The target is a sensor of an ECF-type sigma factor from Chitinophagaceae, possibly just one domain of it: MKRILPFVILFTLSFAYSTQAQRSQSEKIEALKIAFLTERLQLTSSEAQQFWPVYQSYQNEVKGLRVDRKDGDILENEEKLLAIKKKYRPSFEKVIGADKTSRLYQAEKDFRTVLIKRLRNQRKN

The starting binder is a nanobody, numbered sequentially along its chain: EVQLVESGGGLVQPGGSLRLSCAASGYTSSILSMGWYRQAPGKGREFVAAIYAGGFLKYADSVKGRFTISRDNSKNTVYLQMNSLRAEDTAVYYCAATDLDDGFKDYWGQGTQVTVSS

Modelled complex:
């Protein structure tokens, strides 16, 4: 079974490369983040549906800072990051409440720890 | 392992509707997301819609307002309701799932043809 499986996998991967695109690593990481934060914040389905579009907008603004960092002062960029977080706090509170919003930033840190550990394990395997 | 089987494709006139189904079988308890991608002849595969753990739905801009993704209460079958179909929706539609426990392995169905033509 195992030895036949590797042969079949190699053959089908060559065939799939000819006929199908593979999903990117970032799409898979997004799926993990959604599952992780939804569970950690105990979001209901209704909360999740309202939360994730707001979170995406927030993340897009944060990504904009990372693109600009090499042209700006590090302290100025930290100040801009804080401003973005303060800007979005009311929007998060409206959709998931103050208690879950207060836990969001620690949950983001926890996710990064889980993600780094998982990616490290994938490289060793 | 997870196996995905699509159904519901076919030939439909512009403005018509189709409902695609994707049944997942095997060990499905760690699926993070299920969704739909499509590939027109000579083009790359593009994202259409997905449903994530916890019920979050995501749509490509090109299908918002016309397509609706939903999940059976068992969470093993995902549907794509396609309304107001246009010629540019013609493609092979693939169901995909991402599984946490199998190293973020992607599972793909074999695809179902959707043709929108007069």
């Amino acid at each position: 079974m195992k030895r036949i499986l590797p042969f079949v996998i190699l053959f089908t991967l060559s065939f799939a490369y000819s006929t199908q695109a593979q999903r990117s690593q970032s799409e898979k990481i997004e799926a993990l983040k959604i599952a992780f934060l939804t569970e950690r914040l105990q979001l209901t389905s209704s909360e999740a549906q309202q939360f994730w579009p707001v979170y995406q907008s927030y993340q897009n603004e944060v990504k904009g800072l990372r693109v600009d960092r090499k042209d700006g002062d590090i302290l100025e960029n930290e100040e801009k990051l804080l401003a973005i977080k303060k800007k979005y706090r009311p929007s998060f509170e409206k959709v998931i409440g103050a208690d879950k919003t207060s836990r969001l930033y620690q949950a983001e840190k926890d996710f990064r720890t889980v993600l780094i550990k998982r990616l490290r394990n994938q490289r060793k395997n | 392992e997870v196996q995905l089987v699509e159904s519901g494709g076919g030939l439909v006139q512009p403005g018509g509707s189709l409902r695609l189904s994707c049944a997942a079988s095997g060990y499905t308890s760690s699926i993070l997301s299920m969704g739909w991608y499509r590939q027109a002849p000579g083009k790359g595969r593009e994202f259409v819609a997905a449903i994530y753990a916890g019920g979050f739905l995501k749509y490509a801009d090109s299908v918002k307002g016309r397509f609706t993704i939903s999940r059976d209460n068992s969470k093993n079958t995902v549907y794509l309701q396609m309304n107001s179909l246009r010629a540019e929706d013609t493609a092979v539609y693939y169901c995909a799932a991402t599984d946490l426990d199998d190293g973020f392995k992607d599972y793909w169905g074999q695809g179902t043809q959707v043709t929108v033509s007069s």

The site is mostly helical, taking in target residues between Q20 and P53 and a stretch around R118. The nanobody's CDR2 lies against the target's I34, Q49 and W52, while CDR3 meets the positive charges of R23, K28 and R118. Every structure and outcome here is computed, not measured.

## Mutant 1: A53→V

For the A53→V variant, the predicted binding affinity holds steady. Binder position 53, in CDR2, rests against the target's A35 as either alanine or valine. The extra bulk fits but finds no new partner, so alanine stays.

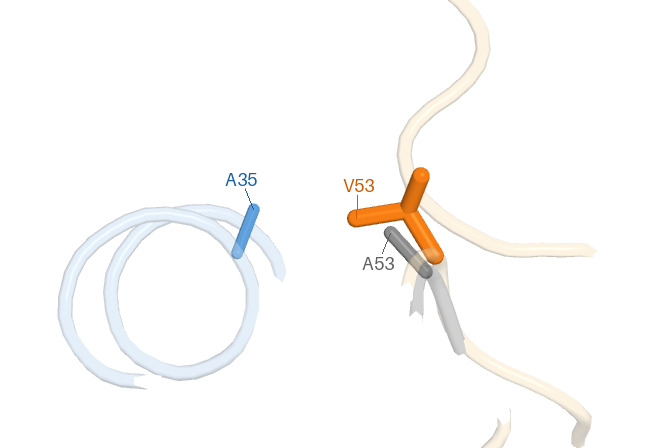
A53→V beside the target's A35, with the old side chain in gray, the new one in orange and target residues in blue. Here and below, any dashes link polar atoms that lie close in one sampled model; the description keeps to bonds found in a majority of the models.

## Mutant 2: L100→D

Basically, L100→D pushes predicted binding upward. The CDR3 leucine lies against the target's R118 and hydrogen-bonds to it through the backbone. Aspartate replaces those contacts with a salt bridge, and the binder's nearby D102 forms one with R118 too. An acid probably suits this arginine better than a greasy side chain does. This becomes the best design so far.

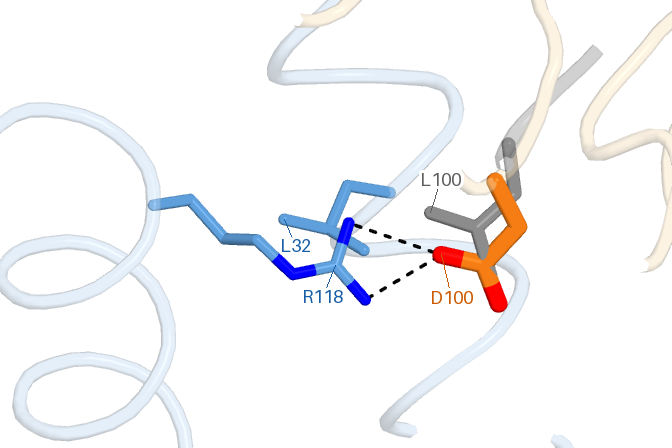
L100→D with the target's L32 and R118.

## Mutant 3: G54→H

The model says G54→H weakens the interface with the target. In CDR2, G54 makes a backbone hydrogen bond to the target's S45. Histidine keeps it and adds contact with the target's T38, so the contacts alone don't explain the decline. The ring may be crowded, or the loop may need a backbone shape that comes easily to glycine. G54 stays.

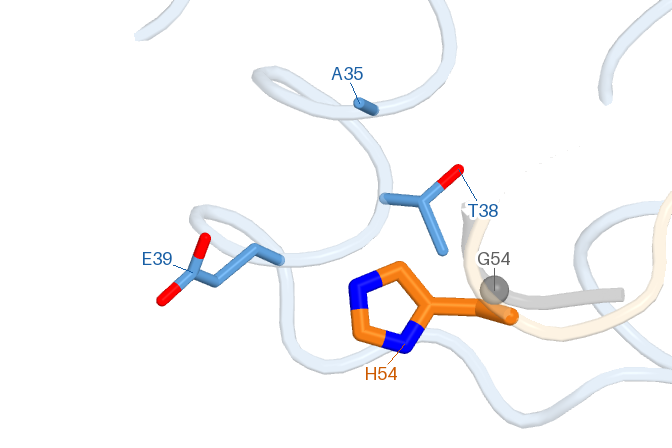
G54→H with the target's A35, T38 and E39.

## Mutant 4: D106→Q

With D106→Q, the predicted affinity declines. The CDR3 aspartate forms a salt bridge with the target's R23, hydrogen-bonds to its backbone and touches K28. Neutral glutamine still touches K28, but hydrogen-bonds to the target's S24 instead.

The whole pose shifts. The binder's Y37 moves from the target's R23 to E27, T98 loses its hydrogen bond to R23, and D102 loses its salt bridge to R118. That wider disruption may matter as much as the missing charge. The mutation is dropped.

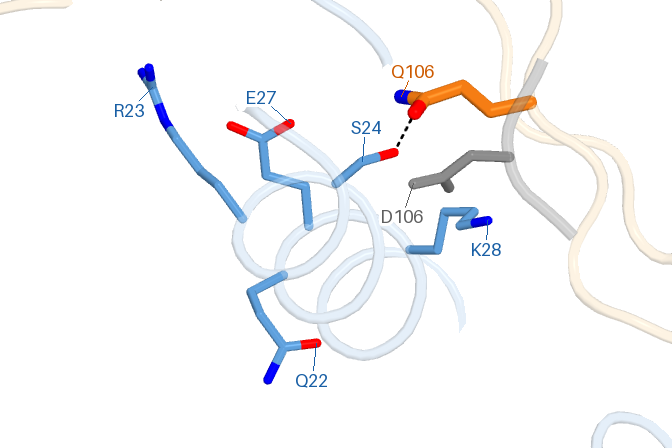
D106→Q with the target's Q22, R23, S24, E27 and K28.

## Mutant 5: F56→K/L57→I/F104→L

Together, F56→K/L57→I/F104→L push predicted binding sharply downward. Beforehand, the binder's F56 nestles against the target's I34, Q49 and W52, L57 makes a backbone hydrogen bond to Q49, and F104 contacts K28, L32 and R118. The mutant can't be placed reliably, so there are no new contacts to compare. Lysine looks a poor match for the largely nonpolar patch around W52, but this mutant can't assign the blame. The set is discarded.

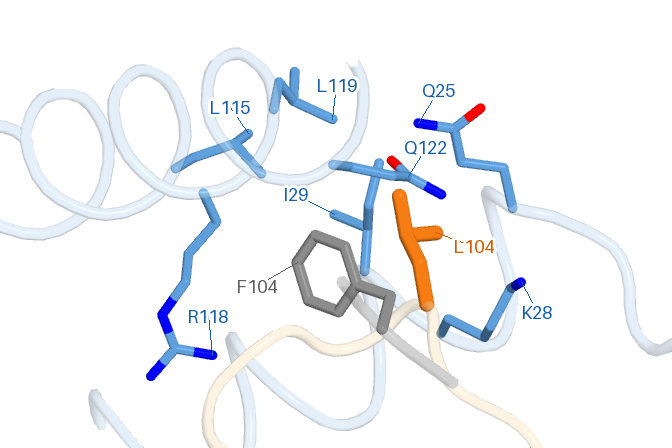
F104→L, with the mutant laid onto the earlier design's pose, near the target's K28, I29, L115 and R118.

## Mutant 6: G103→K

In the model, G103→K leaves the interface about as strong as before. This CDR3 glycine only grazes the target's Q122, while lysine reaches N125 at the end of the target chain. That contact brings no clear benefit, and glycine stays.

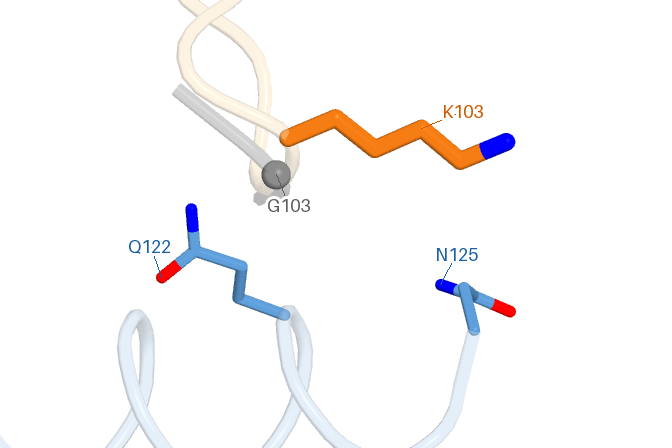
G103→K with the target's Q122 and N125.

## Mutant 7: K105→Y

For the K105→Y variant, the predicted affinity falls steeply. The CDR3 lysine has no consistent contact with the target, yet with tyrosine the model finds no convincing binding position. Contacts don't explain this. Perhaps the lysine helps shape its loop, which is rich in acidic residues. K105 is retained.

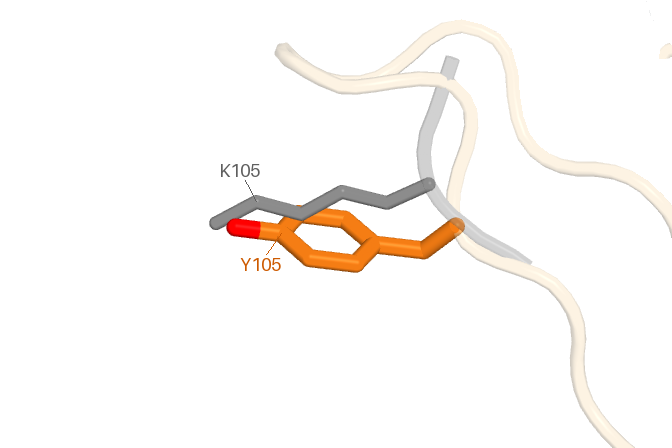
K105→Y, with no target residue close enough to be drawn.

## Mutant 8: F56→Y

F56→Y moves predicted binding upward. Tyrosine sits against the same target residues as phenylalanine, I34, Q49 and W52, while the binder's framework W108 loses contact with the target's A21. No new hydrogen bond accounts for the gain. One possibility is that the ring preserves the packing while its hydroxyl suits the polar edge of the patch. This is now the best design so far, carrying D100 and Y56.

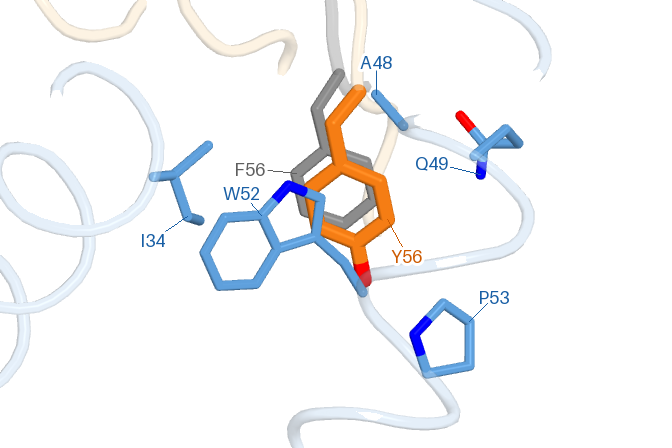
F56→Y with the target's I34, A48, Q49, W52 and P53.

## Mutant 9: S33→M/F104→L/D106→G

The model says S33→M/F104→L/D106→G strengthens the interface. In CDR1, position 33 only brushes the target's R23 and A31, as either serine or methionine. In CDR3, L104 keeps the backbone hydrogen bond to the target's K28 and the packing against K28 and L32, but trades R118 for I29, a natural hydrophobic partner. G106 gives up the aspartate's salt bridges to R23 and K28 and scarcely reaches either.

Elsewhere, the binder's D101 gains a backbone hydrogen bond to R118, Y37 loses its hydrogen bond to R23, and A53 eases away from A35.

No single mutation can take the credit. Still, an acid at 106 is evidently not essential in this combination, and glycine may allow an arrangement that glutamine does not. Leucine at 104 is also workable here, despite its presence in mutant 5. All three mutations join the best design so far.

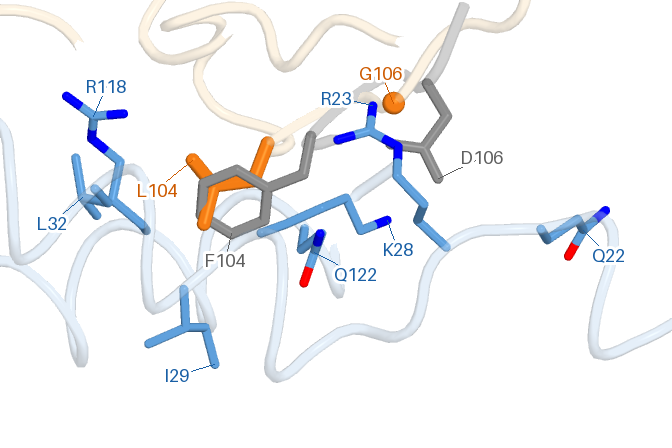
F104→L and D106→G with the target's R23, K28, I29, L32 and R118.

## Mutant 10: A53→V

With A53→V on this updated design, the predicted affinity holds steady. The binder's alanine now only skims the target's I34 and A35, and valine restores packing against A35. As in mutant 1, filling this space seems to add little, so alanine stays.

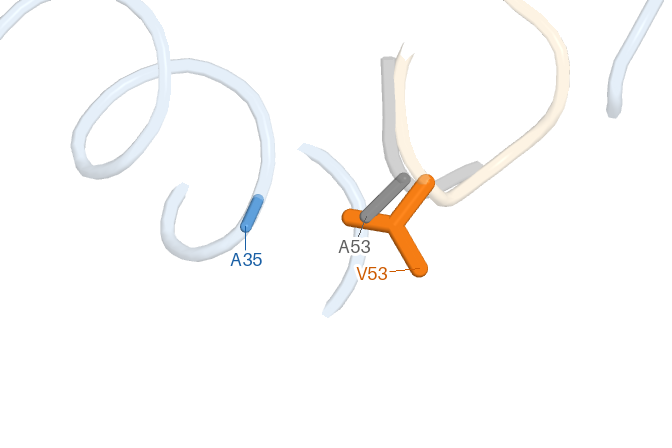
A53→V beside the target's A35.

## Mutant 11: D101→S

Basically, D101→S moves predicted binding neither up nor down. This CDR3 residue hydrogen-bonds to the target's R118 through its backbone, which serine does too. The charge seems dispensable here, but removing it gains nothing, and D101 remains.

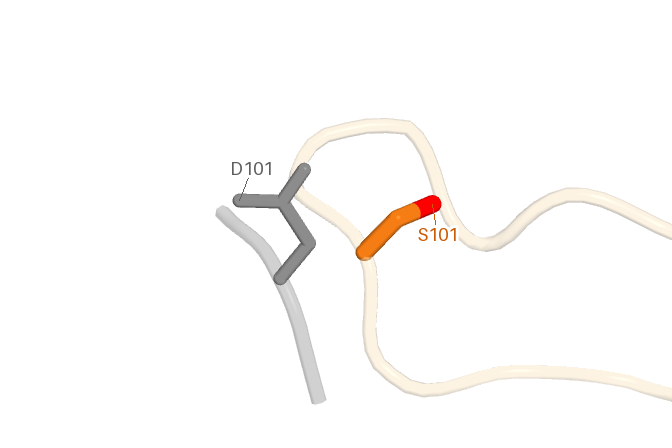
D101→S, with no target residue close enough to be drawn.

## Mutant 12: L57→I

The model says L57→I leaves the interface intact. Both CDR2 residues make the same backbone hydrogen bond to the target's Q49, and leucine is kept. With I57 and L104 each tolerated in later designs, suspicion for mutant 5 falls on F56→K, though it has not been tested alone.

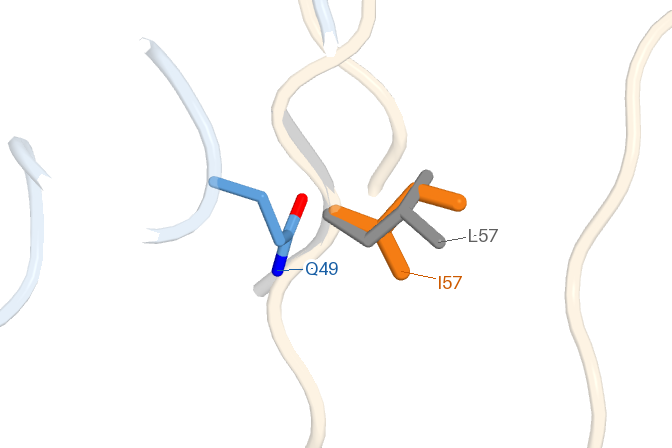
L57→I beside the target's Q49.

## Mutant 13: S30→G

For the S30→G variant, the predicted affinity is about the same. Neither residue makes lasting contact with the target from this CDR1 position, and the loop appears to tolerate the added flexibility. Serine stays.

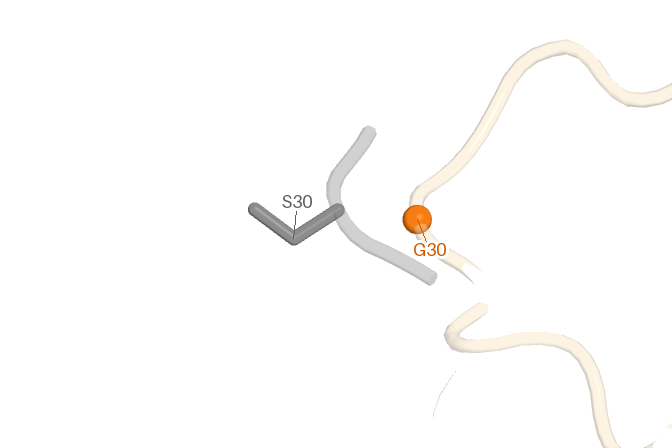
S30→G, with no target residue close enough to be drawn.

## Mutant 14: D99→S

D99→S leaves predicted binding roughly where it was. Neither side chain engages the target steadily, but the surrounding CDR3 adjusts. The binder's D100 gains packing against the target's R118, D101 loses its backbone hydrogen bond to R118, and L104 switches its backbone hydrogen bond from K28 to Q122. These changes appear to balance, and D99 is kept.

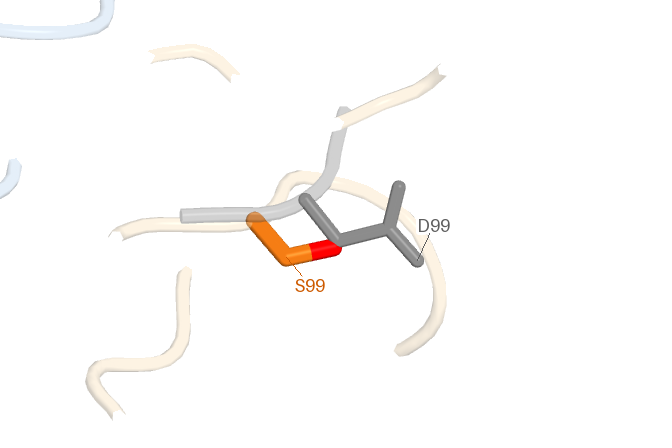
D99→S, with no target residue close enough to be drawn.

## Mutant 15: L57→A

In the model, L57→A leaves the interface about equally strong. Even alanine keeps the backbone hydrogen bond to the target's Q49, and the binder's A53 regains contact with A35. Along with the isoleucine result, this suggests that position 57 contributes mainly through its backbone. Leucine stays.

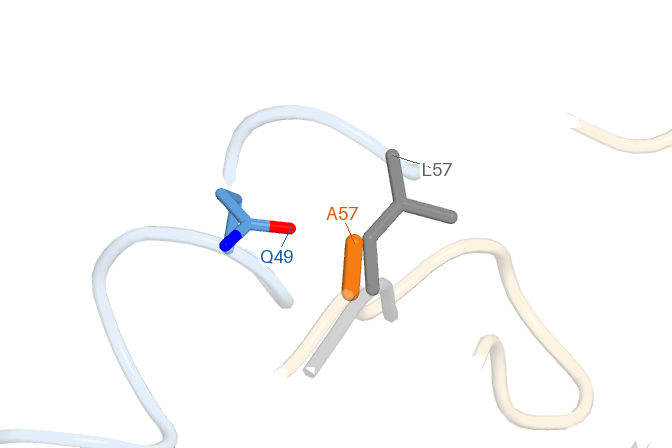
L57→A beside the target's Q49.

## The final design

The best design overall is mutant 9, which carries S33→M/F56→Y/L100→D/F104→L/D106→G: EVQLVESGGGLVQPGGSLRLSCAASGYTSSILMMGWYRQAPGKGREFVAAIYAGGYLKYADSVKGRFTISRDNSKNTVYLQMNSLRAEDTAVYYCAATDDDDGLKGYWGQGTQVTVSS

Its predicted binding is far better than the starting nanobody's, though confidence in the modelled interface is only moderate.

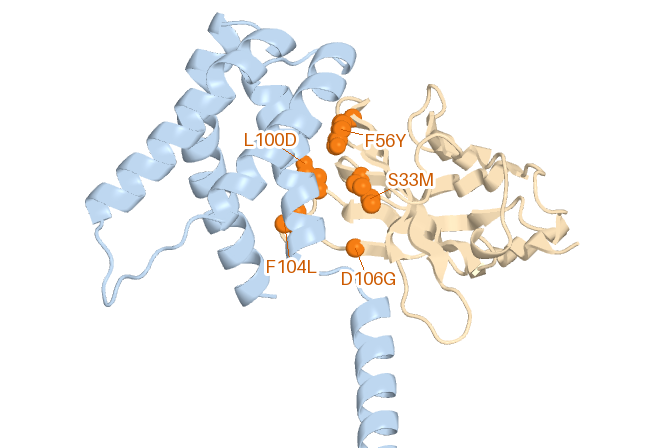
The final complex, with the target in pale blue, the binder in pale orange and the side chains that differ from the start as orange spheres.

## What this target wants

The predictions favor an aromatic residue at binder position 56, preferably tyrosine, against the target's I34, Q49 and W52, and aspartate at 100 to pair with R118. Each of these gains comes from a single mutation. They also favor a hydrophobic side chain at 104 beside the target's K28, I29 and L32, although leucine there is supported only together with M33 and G106.

Several untested positions complete the modelled interface. The binder's L32 and Y52 pack around the target's A31, K58 pairs with E30, and Y37, T98 and W108 surround R23. Binder positions 57 and 101 work through backbone hydrogen bonds and tolerate the substitutions tried, while extra contact from 53 or 103 adds little.

The predictions argue against histidine in place of G54, glutamine at 106 and, less certainly, lysine at 56. They strongly disfavor tyrosine in place of K105, even though that lysine makes no steady contact with the target.